Student: An aromatic phenylalanine sits on a helix in the middle of this site. The target is a Ner winged helix-turn-helix DNA-binding domain-containing protein from Desulfovibrionaceae.

The target sequence: MSWQATKERAELGSKRCFYSMRIHEALRRNGRSAAVVAYEIGVSREAVSATILGKNHSERVLNALRSAGVPEKYLFDPRRVEAAGKEAAA

The starting minibinder, 93 residues long: SYEDELLEIYLRFLDLVEKYEKEGKLKPVIKEVLAPEVQQEIASKASNKYEKMLLGMKVAVEVAQKYQPKIAEQFKKIFEEYKAVLEKYKAAQ

Folding the sequences together gives this model.
Amino acid sequence: MSWQATKERAELGSKRCFYSMRIHEALRRNGRSAAVVAYEIGVSREAVSATILGKNHSERVLNALRSAGVPEKYLFDPRRVEAAGKEAAA
Amino acid sequence: SYEDELLEIYLRFLDLVEKYEKEGKLKPVIKEVLAPEVQQEIASKASNKYEKMLLGMKVAVEVAQKYQPKIAEQFKKIFEEYKAVLEKYKAAQ
Repeated sequence: MSWQATKERAELGSKRCFYSMRIHEALRRNGRSAAVVAYEIGVSREAVSATILGKNHSERVLNALRSAGVPEKYLFDPRRVEAAGKEAAA
Repeated sequence: SYEDELLEIYLRFLDLVEKYEKEGKLKPVIKEVLAPEVQQEIASKASNKYEKMLLGMKVAVEVAQKYQPKIAEQFKKIFEEYKAVLEKYKAAQ
């Protein structure tokens, strides 16, 4: 992973953290929580929290949040943003 | 509860951020607030999630004053409301 891509992924994490209360709001509106998501996918609550707070970009957690009803605009998923960026630049 | 009140105020702050972001008025503000160095400093100073939200809003007010002073005034109102409730929450602990 290039220095540019590493910096871009860190920025996505900062954005997710900034909007993390929107993620929690969306979960709550759909009858879920970070703890419930953790239980359902078999990871610790702290693993889910770390991804929500942008410390990392777990594909399992991001997919679970999306499936739980979190709008894509609050996920800042590197797999989707990077793909959109390459397409726009092309 | 004070926790519910803090969350509600913070969500109103995010409503305002998203409103002006949709209008195209906050690009330099968001870029500076979300700079890794700025976010790292907030994380090192905050002892809990409520203080992290307070410090995040404080930085947003300060940065917005450079680019969008009238929006910064609106952010400041919400920040002061949040700060007042946070002080009551801490006093009740």

What does the interface look like?

Tutor: All structures and outcomes here are computed, and none is measured. That phenylalanine is the target's F18. Binder helix 1 lies along it and the target's Y19, M21 and R22, with further contacts from helices 2 and 4.

Student: Does the binder edit F13R improve recognition of the target?

Tutor: No, predicted recognition is far worse. Binder F13, on helix 1, only grazes target F18, yet with arginine there is no reliable bound arrangement. A charge may be poorly tolerated beside that ring.

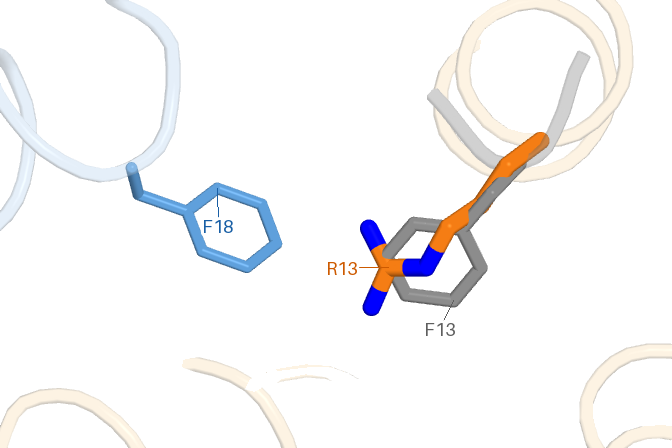
F13R overlaid on the earlier pose near target F18, with the old side chain gray, the new one orange and target residues blue. In every panel, a dashed line is a polar contact in that particular model; the description keeps to bonds found in a majority of the models.

Student: What does E51D do to target engagement?

Tutor: Predicted engagement is about the same. Neither acid at this helix 4 position keeps contact with the target. The start remains the running best.

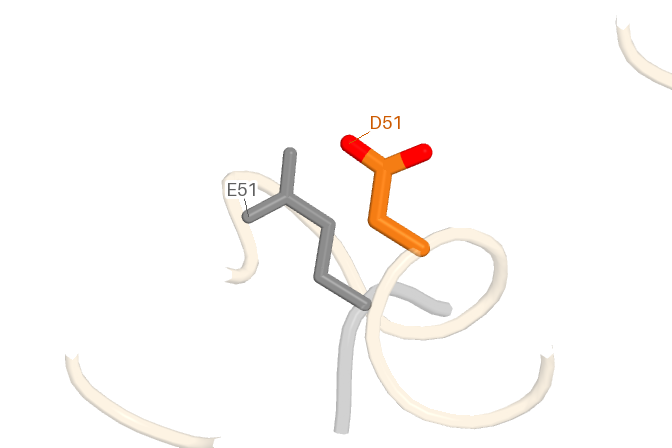
E51D, with no target residue close enough to draw.

Student: Is the interaction likely to be reinforced by F13I?

Tutor: No, it is predicted to be badly undermined. No dependable complex emerges, although isoleucine is nonpolar. That suggests the ring's size or shape matters near target F18.

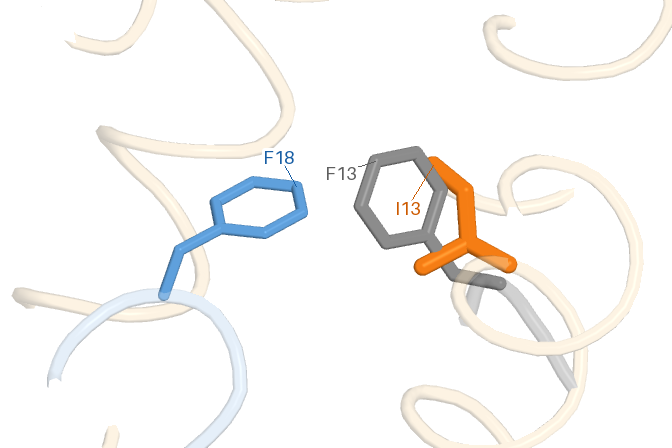
F13I overlaid on the earlier pose, beside target F18.

Student: Could E18Y boost binding?

Tutor: No, modelled binding drops sharply. Binder E18, on helix 1, forms salt bridges with target R22 and K73, rests against Y19 and Y74, and hydrogen-bonds to Y74. Tyrosine leaves the binder's placement uncertain, plausibly because a bulky neutral ring cannot replace those charge pairs.

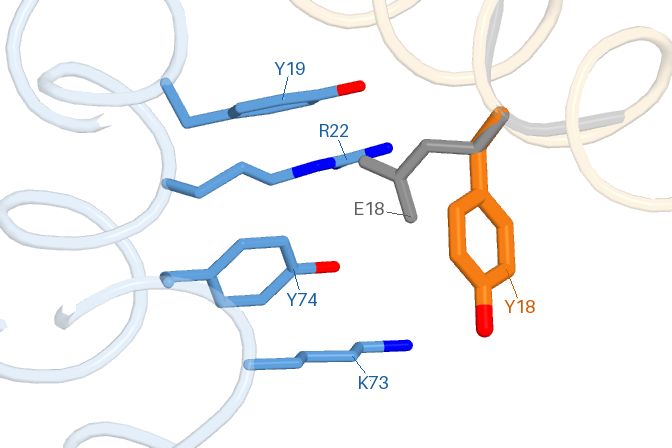
E18Y overlaid on the earlier pose, among target Y19, R22, K73 and Y74.

Student: I'm considering ordering I30L. Does it bind better or worse than the running best?

Tutor: Better, by prediction, so it is carried forward. Neither side chain at this helix 2 position steadily touches the target, so the effect looks indirect. Binder P36 gains contact with target A10 and E11, and binder Q39 replaces L34 in packing against target S14.

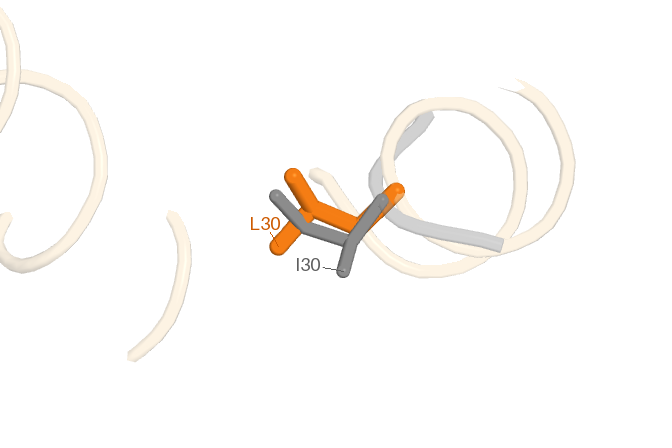
I30L, with no target residue near enough to show.

Student: What happens to affinity when A43L is introduced?

Tutor: Predicted affinity rises greatly, and A43L joins the running best. Alanine on helix 3 makes no lasting contact, while leucine reaches target C17 and L53, apparently covering a hydrophobic patch. Binder K52 also gains contact with target L53 and hydrogen bonds to S20 and the C17 backbone, though binder L11 leaves target M21.

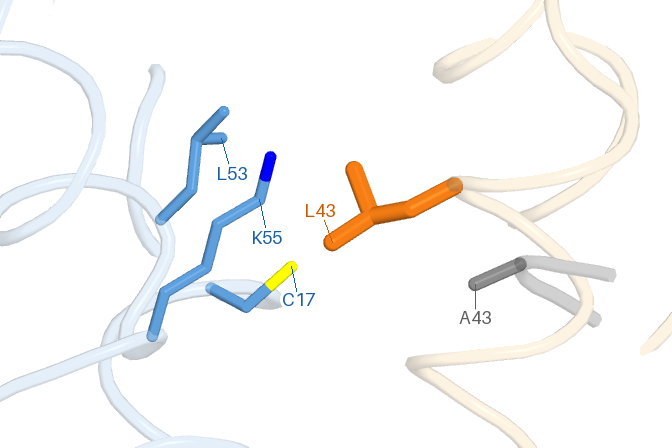
A43L with target C17, L53 and K55.

Student: Does L14D confer better recognition?

Tutor: No, computed recognition is much worse. Binder L14, on helix 1, nestles against target F18, Y19 and R22, and aspartate gives no credible complex. Even with arginine nearby, burying a short acid against aromatic rings is probably costly.

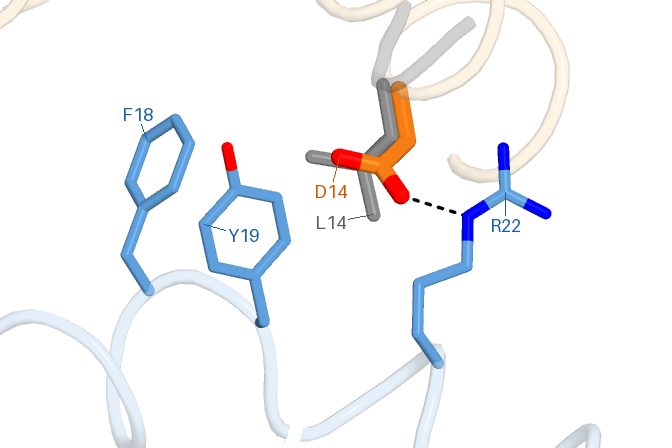
L14D with target F18, Y19 and R22.

Student: What would F13I do to engagement on the present running best?

Tutor: Weaker engagement is predicted. Binder F13 now rests against target F18, and isoleucine loses that contact. Binder E18 also loses its salt bridge to target K73, while binder L11 regains target M21. Phenylalanine is favored in both backgrounds, so it stays.

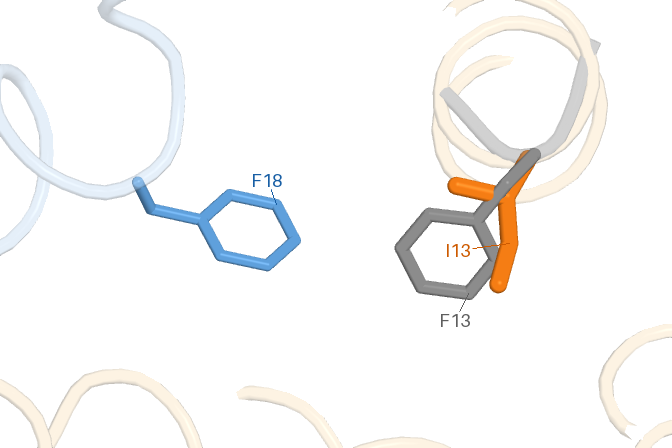
F13I beside target F18.

Student: Is D15Q likely to reinforce the interaction?

Tutor: No, the modelled interaction is severely undermined. Binder D15, on helix 1, forms a salt bridge with target R22, which neutral glutamine hardly brushes, so the charge seems important. Binder E18 also parts from target K73, and binder L34 from target K15.

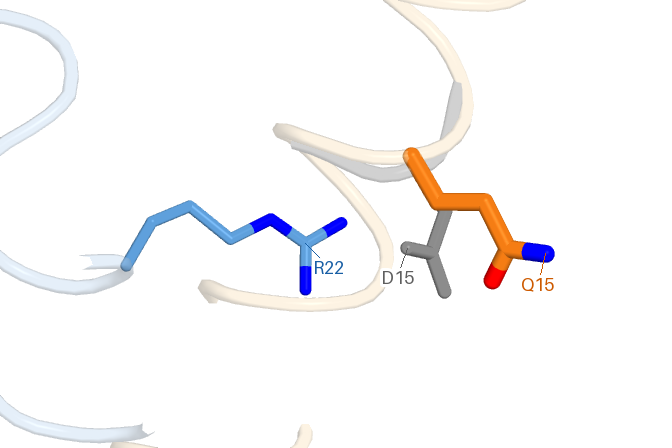
D15Q beside target R22.

Student: Could P36V strengthen binding?

Tutor: No, expected binding is greatly reduced. Binder P36, on helix 3, lies against target A10 and E11, and valine yields no trustworthy placement. Proline's constrained backbone may set the local geometry.

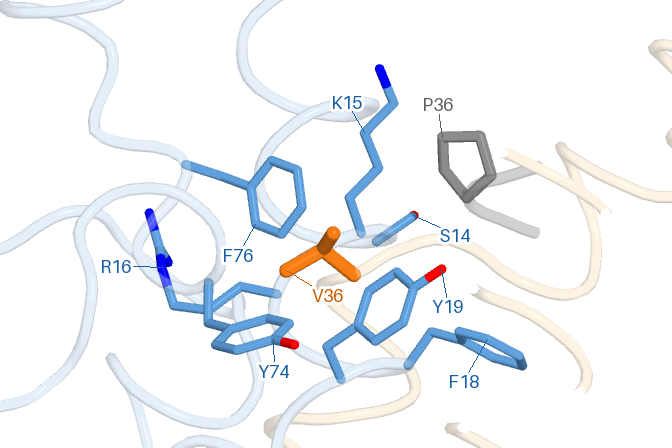
P36V overlaid on the earlier pose, with target residues including S14, K15, F18 and Y19.

Student: Would a variant with both E18W and K52L bind better or worse than the running best?

Tutor: Far worse, by prediction, with no convincing complex. The edits remove the acid that pairs with target R22 and K73 and the helix 4 amine that hydrogen-bonds to target C17 and S20. The E18Y result makes E18W a suspect, but this step cannot separate the two edits.

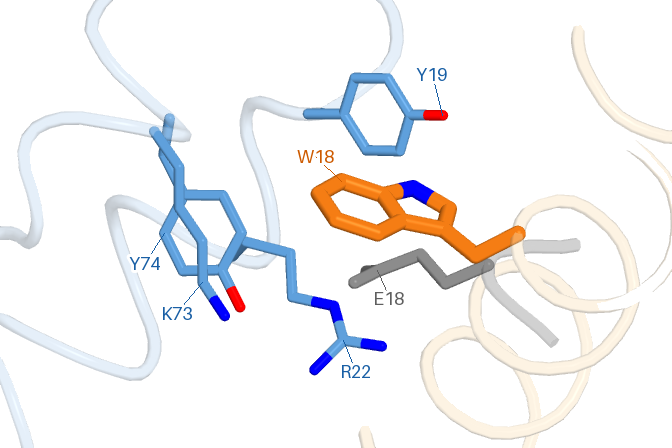
E18W with target Y19, R22, K73 and Y74.

Student: How does affinity respond to L34G?

Tutor: Computed affinity falls steeply. Binder L34, on helix 2, lies against target K15 and F18, and its backbone hydrogen-bonds to S14. With glycine the binder has no clear position, perhaps because it loses nonpolar surface and gains flexibility.

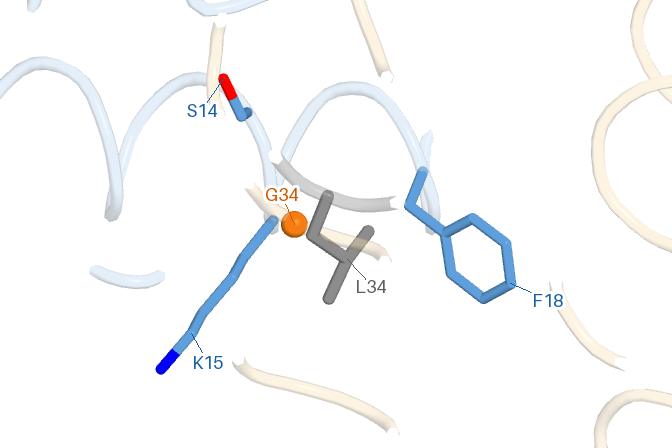
L34G with target S14, K15 and F18.

Student: Does L11E improve recognition?

Tutor: No, predicted recognition worsens. Binder L11, on helix 1, touches target E25. Glutamate gains a salt bridge to target R28 but sits close to the negative E25. That repulsion, with the loss of nonpolar surface, probably outweighs the new pair.

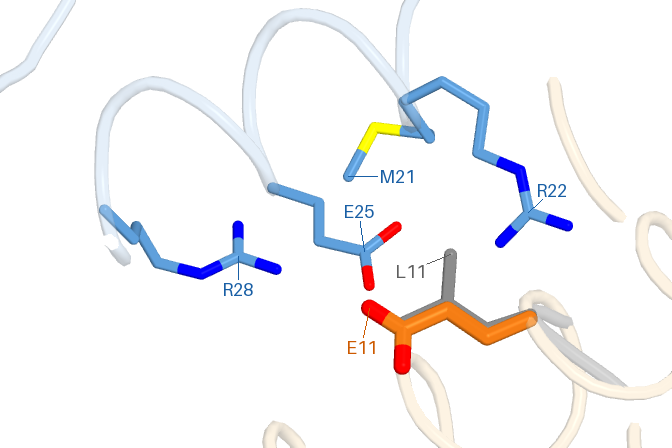
L11E with target M21, R22, E25 and R28.

Student: What consequence do you expect from L34R?

Tutor: Much weaker predicted engagement, with no reliable bound arrangement. Arginine would replace leucine's packing against target F18 and K15 with a positive charge near that lysine. Together with L34G, this suggests a need for nonpolar bulk.

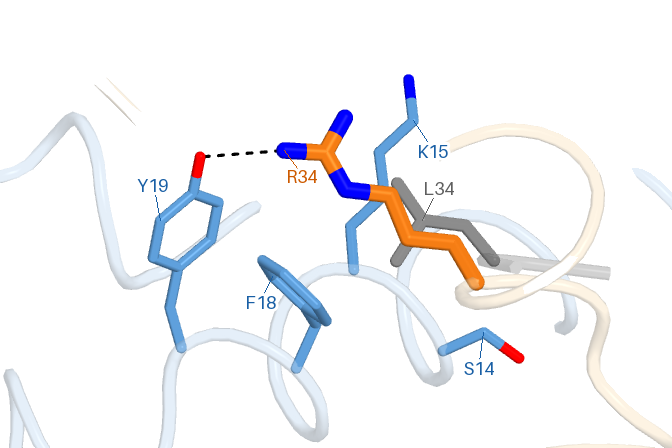
L34R with target S14, K15, F18 and Y19.

Student: Might P36W reinforce the interaction?

Tutor: No, it is expected to be heavily undermined. Proline's fit against target A10 and E11 gives way to an uncertain placement. Both a modest and a large hydrophobic replacement fare badly, which points toward proline's particular shape.

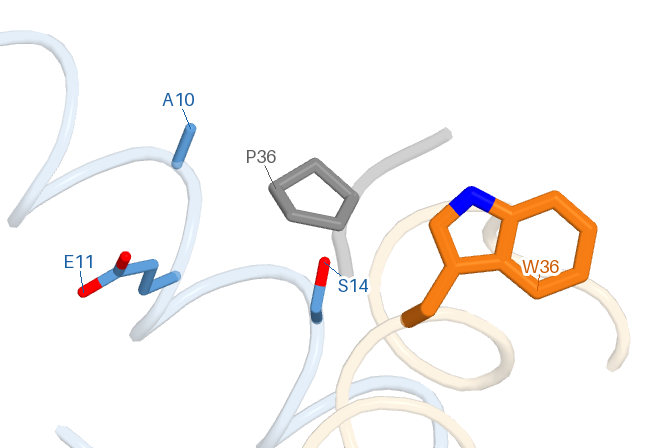
P36W overlaid on the earlier pose, near target A10, E11 and S14.

Student: Could Y10A and K52V together boost binding?

Tutor: Yes, modelled binding improves, and both enter the running best. On helix 1, alanine keeps tyrosine's contact with target M21. Valine keeps target L53 but gives up lysine's contacts with C17 and S20, including the hydrogen bonds. Binder L7, L11 and L30 gain packing against target R28, M21 and F18 respectively, while binder E18 loses its bridge to target K73. Smaller side chains may let the helices settle more snugly, but neither edit can take the credit alone.

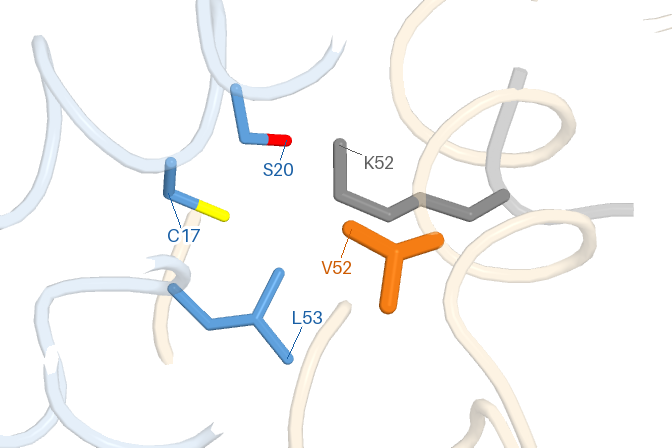
K52V with target C17, S20 and L53.

Student: If I order D4Q, should I expect better or worse binding?

Tutor: Neither; predicted binding is about the same, and the running best keeps D4. This helix 1 aspartate forms a salt bridge with target R28, which glutamine only skims. Unlike the bridge from binder D15, it seems dispensable, perhaps because it lies at the edge of the interface.

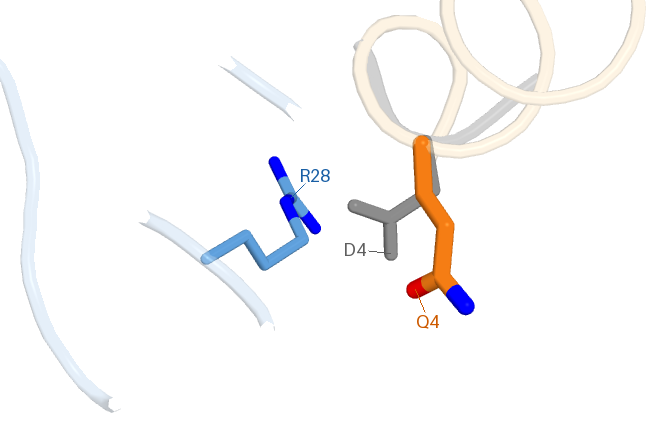
D4Q beside target R28.

Student: What happens to affinity with A10D and L34R together?

Tutor: Predicted affinity falls sharply, so neither is kept. Aspartate still touches target M21, but binder L11 no longer does. Arginine keeps target F18 and adds packing and a hydrogen bond to Y19, while losing K15 and the backbone hydrogen bond to S14. L34R fares badly alone in an earlier step, so it may suffice here; the share from A10D is unknown.

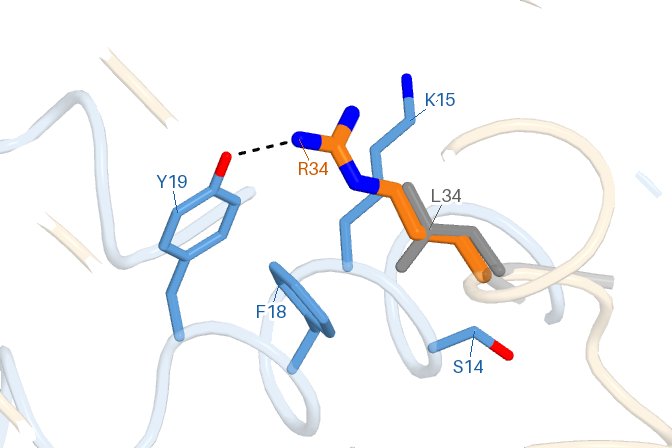
L34R among target S14, K15, F18 and Y19.

Student: Which design ranks best overall?

Tutor: The one carrying Y10A, I30L, A43L and K52V. Its interface is confidently modelled, and its predicted binding is far better than the start's.

Its sequence: SYEDELLEIALRFLDLVEKYEKEGKLKPVLKEVLAPEVQQEILSKASNKYEVMLLGMKVAVEVAQKYQPKIAEQFKKIFEEYKAVLEKYKAAQ

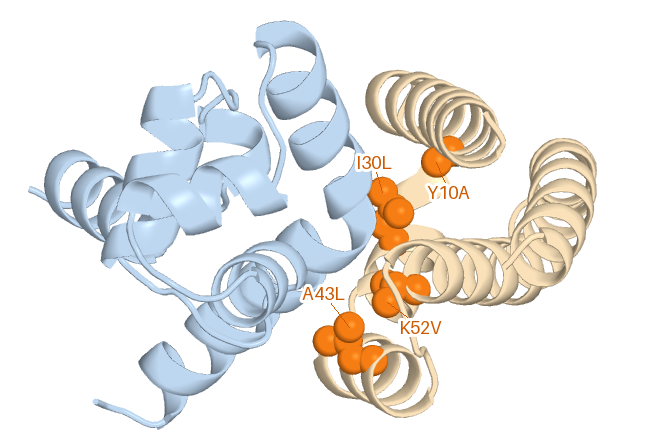
The final complex, with the target pale blue, the binder pale orange and side chains that differ from the start as orange spheres.

Student: So what does this target want from a binder?

Tutor: The predictions favor nonpolar side chains around target F18: phenylalanine at binder position 13 and leucines at 14, 30 and 34. They favor acids at binder 15 and 18, facing target R22, and proline at 36, against target A10 and E11. Leucine at binder 43, reaching target C17 and L53, brings the largest predicted gain. Alanine at binder 10 and valine at 52 are favored as a pair, while positions 4 and 51 tolerate the mild edits tried.

They disfavor charges at binder 13, 14 and 34, an acid at 11 beside target E25, and neutral replacements for the acids facing target R22. They also argue against trading away the binder's ring at 13, its proline at 36 or its side chain at 34.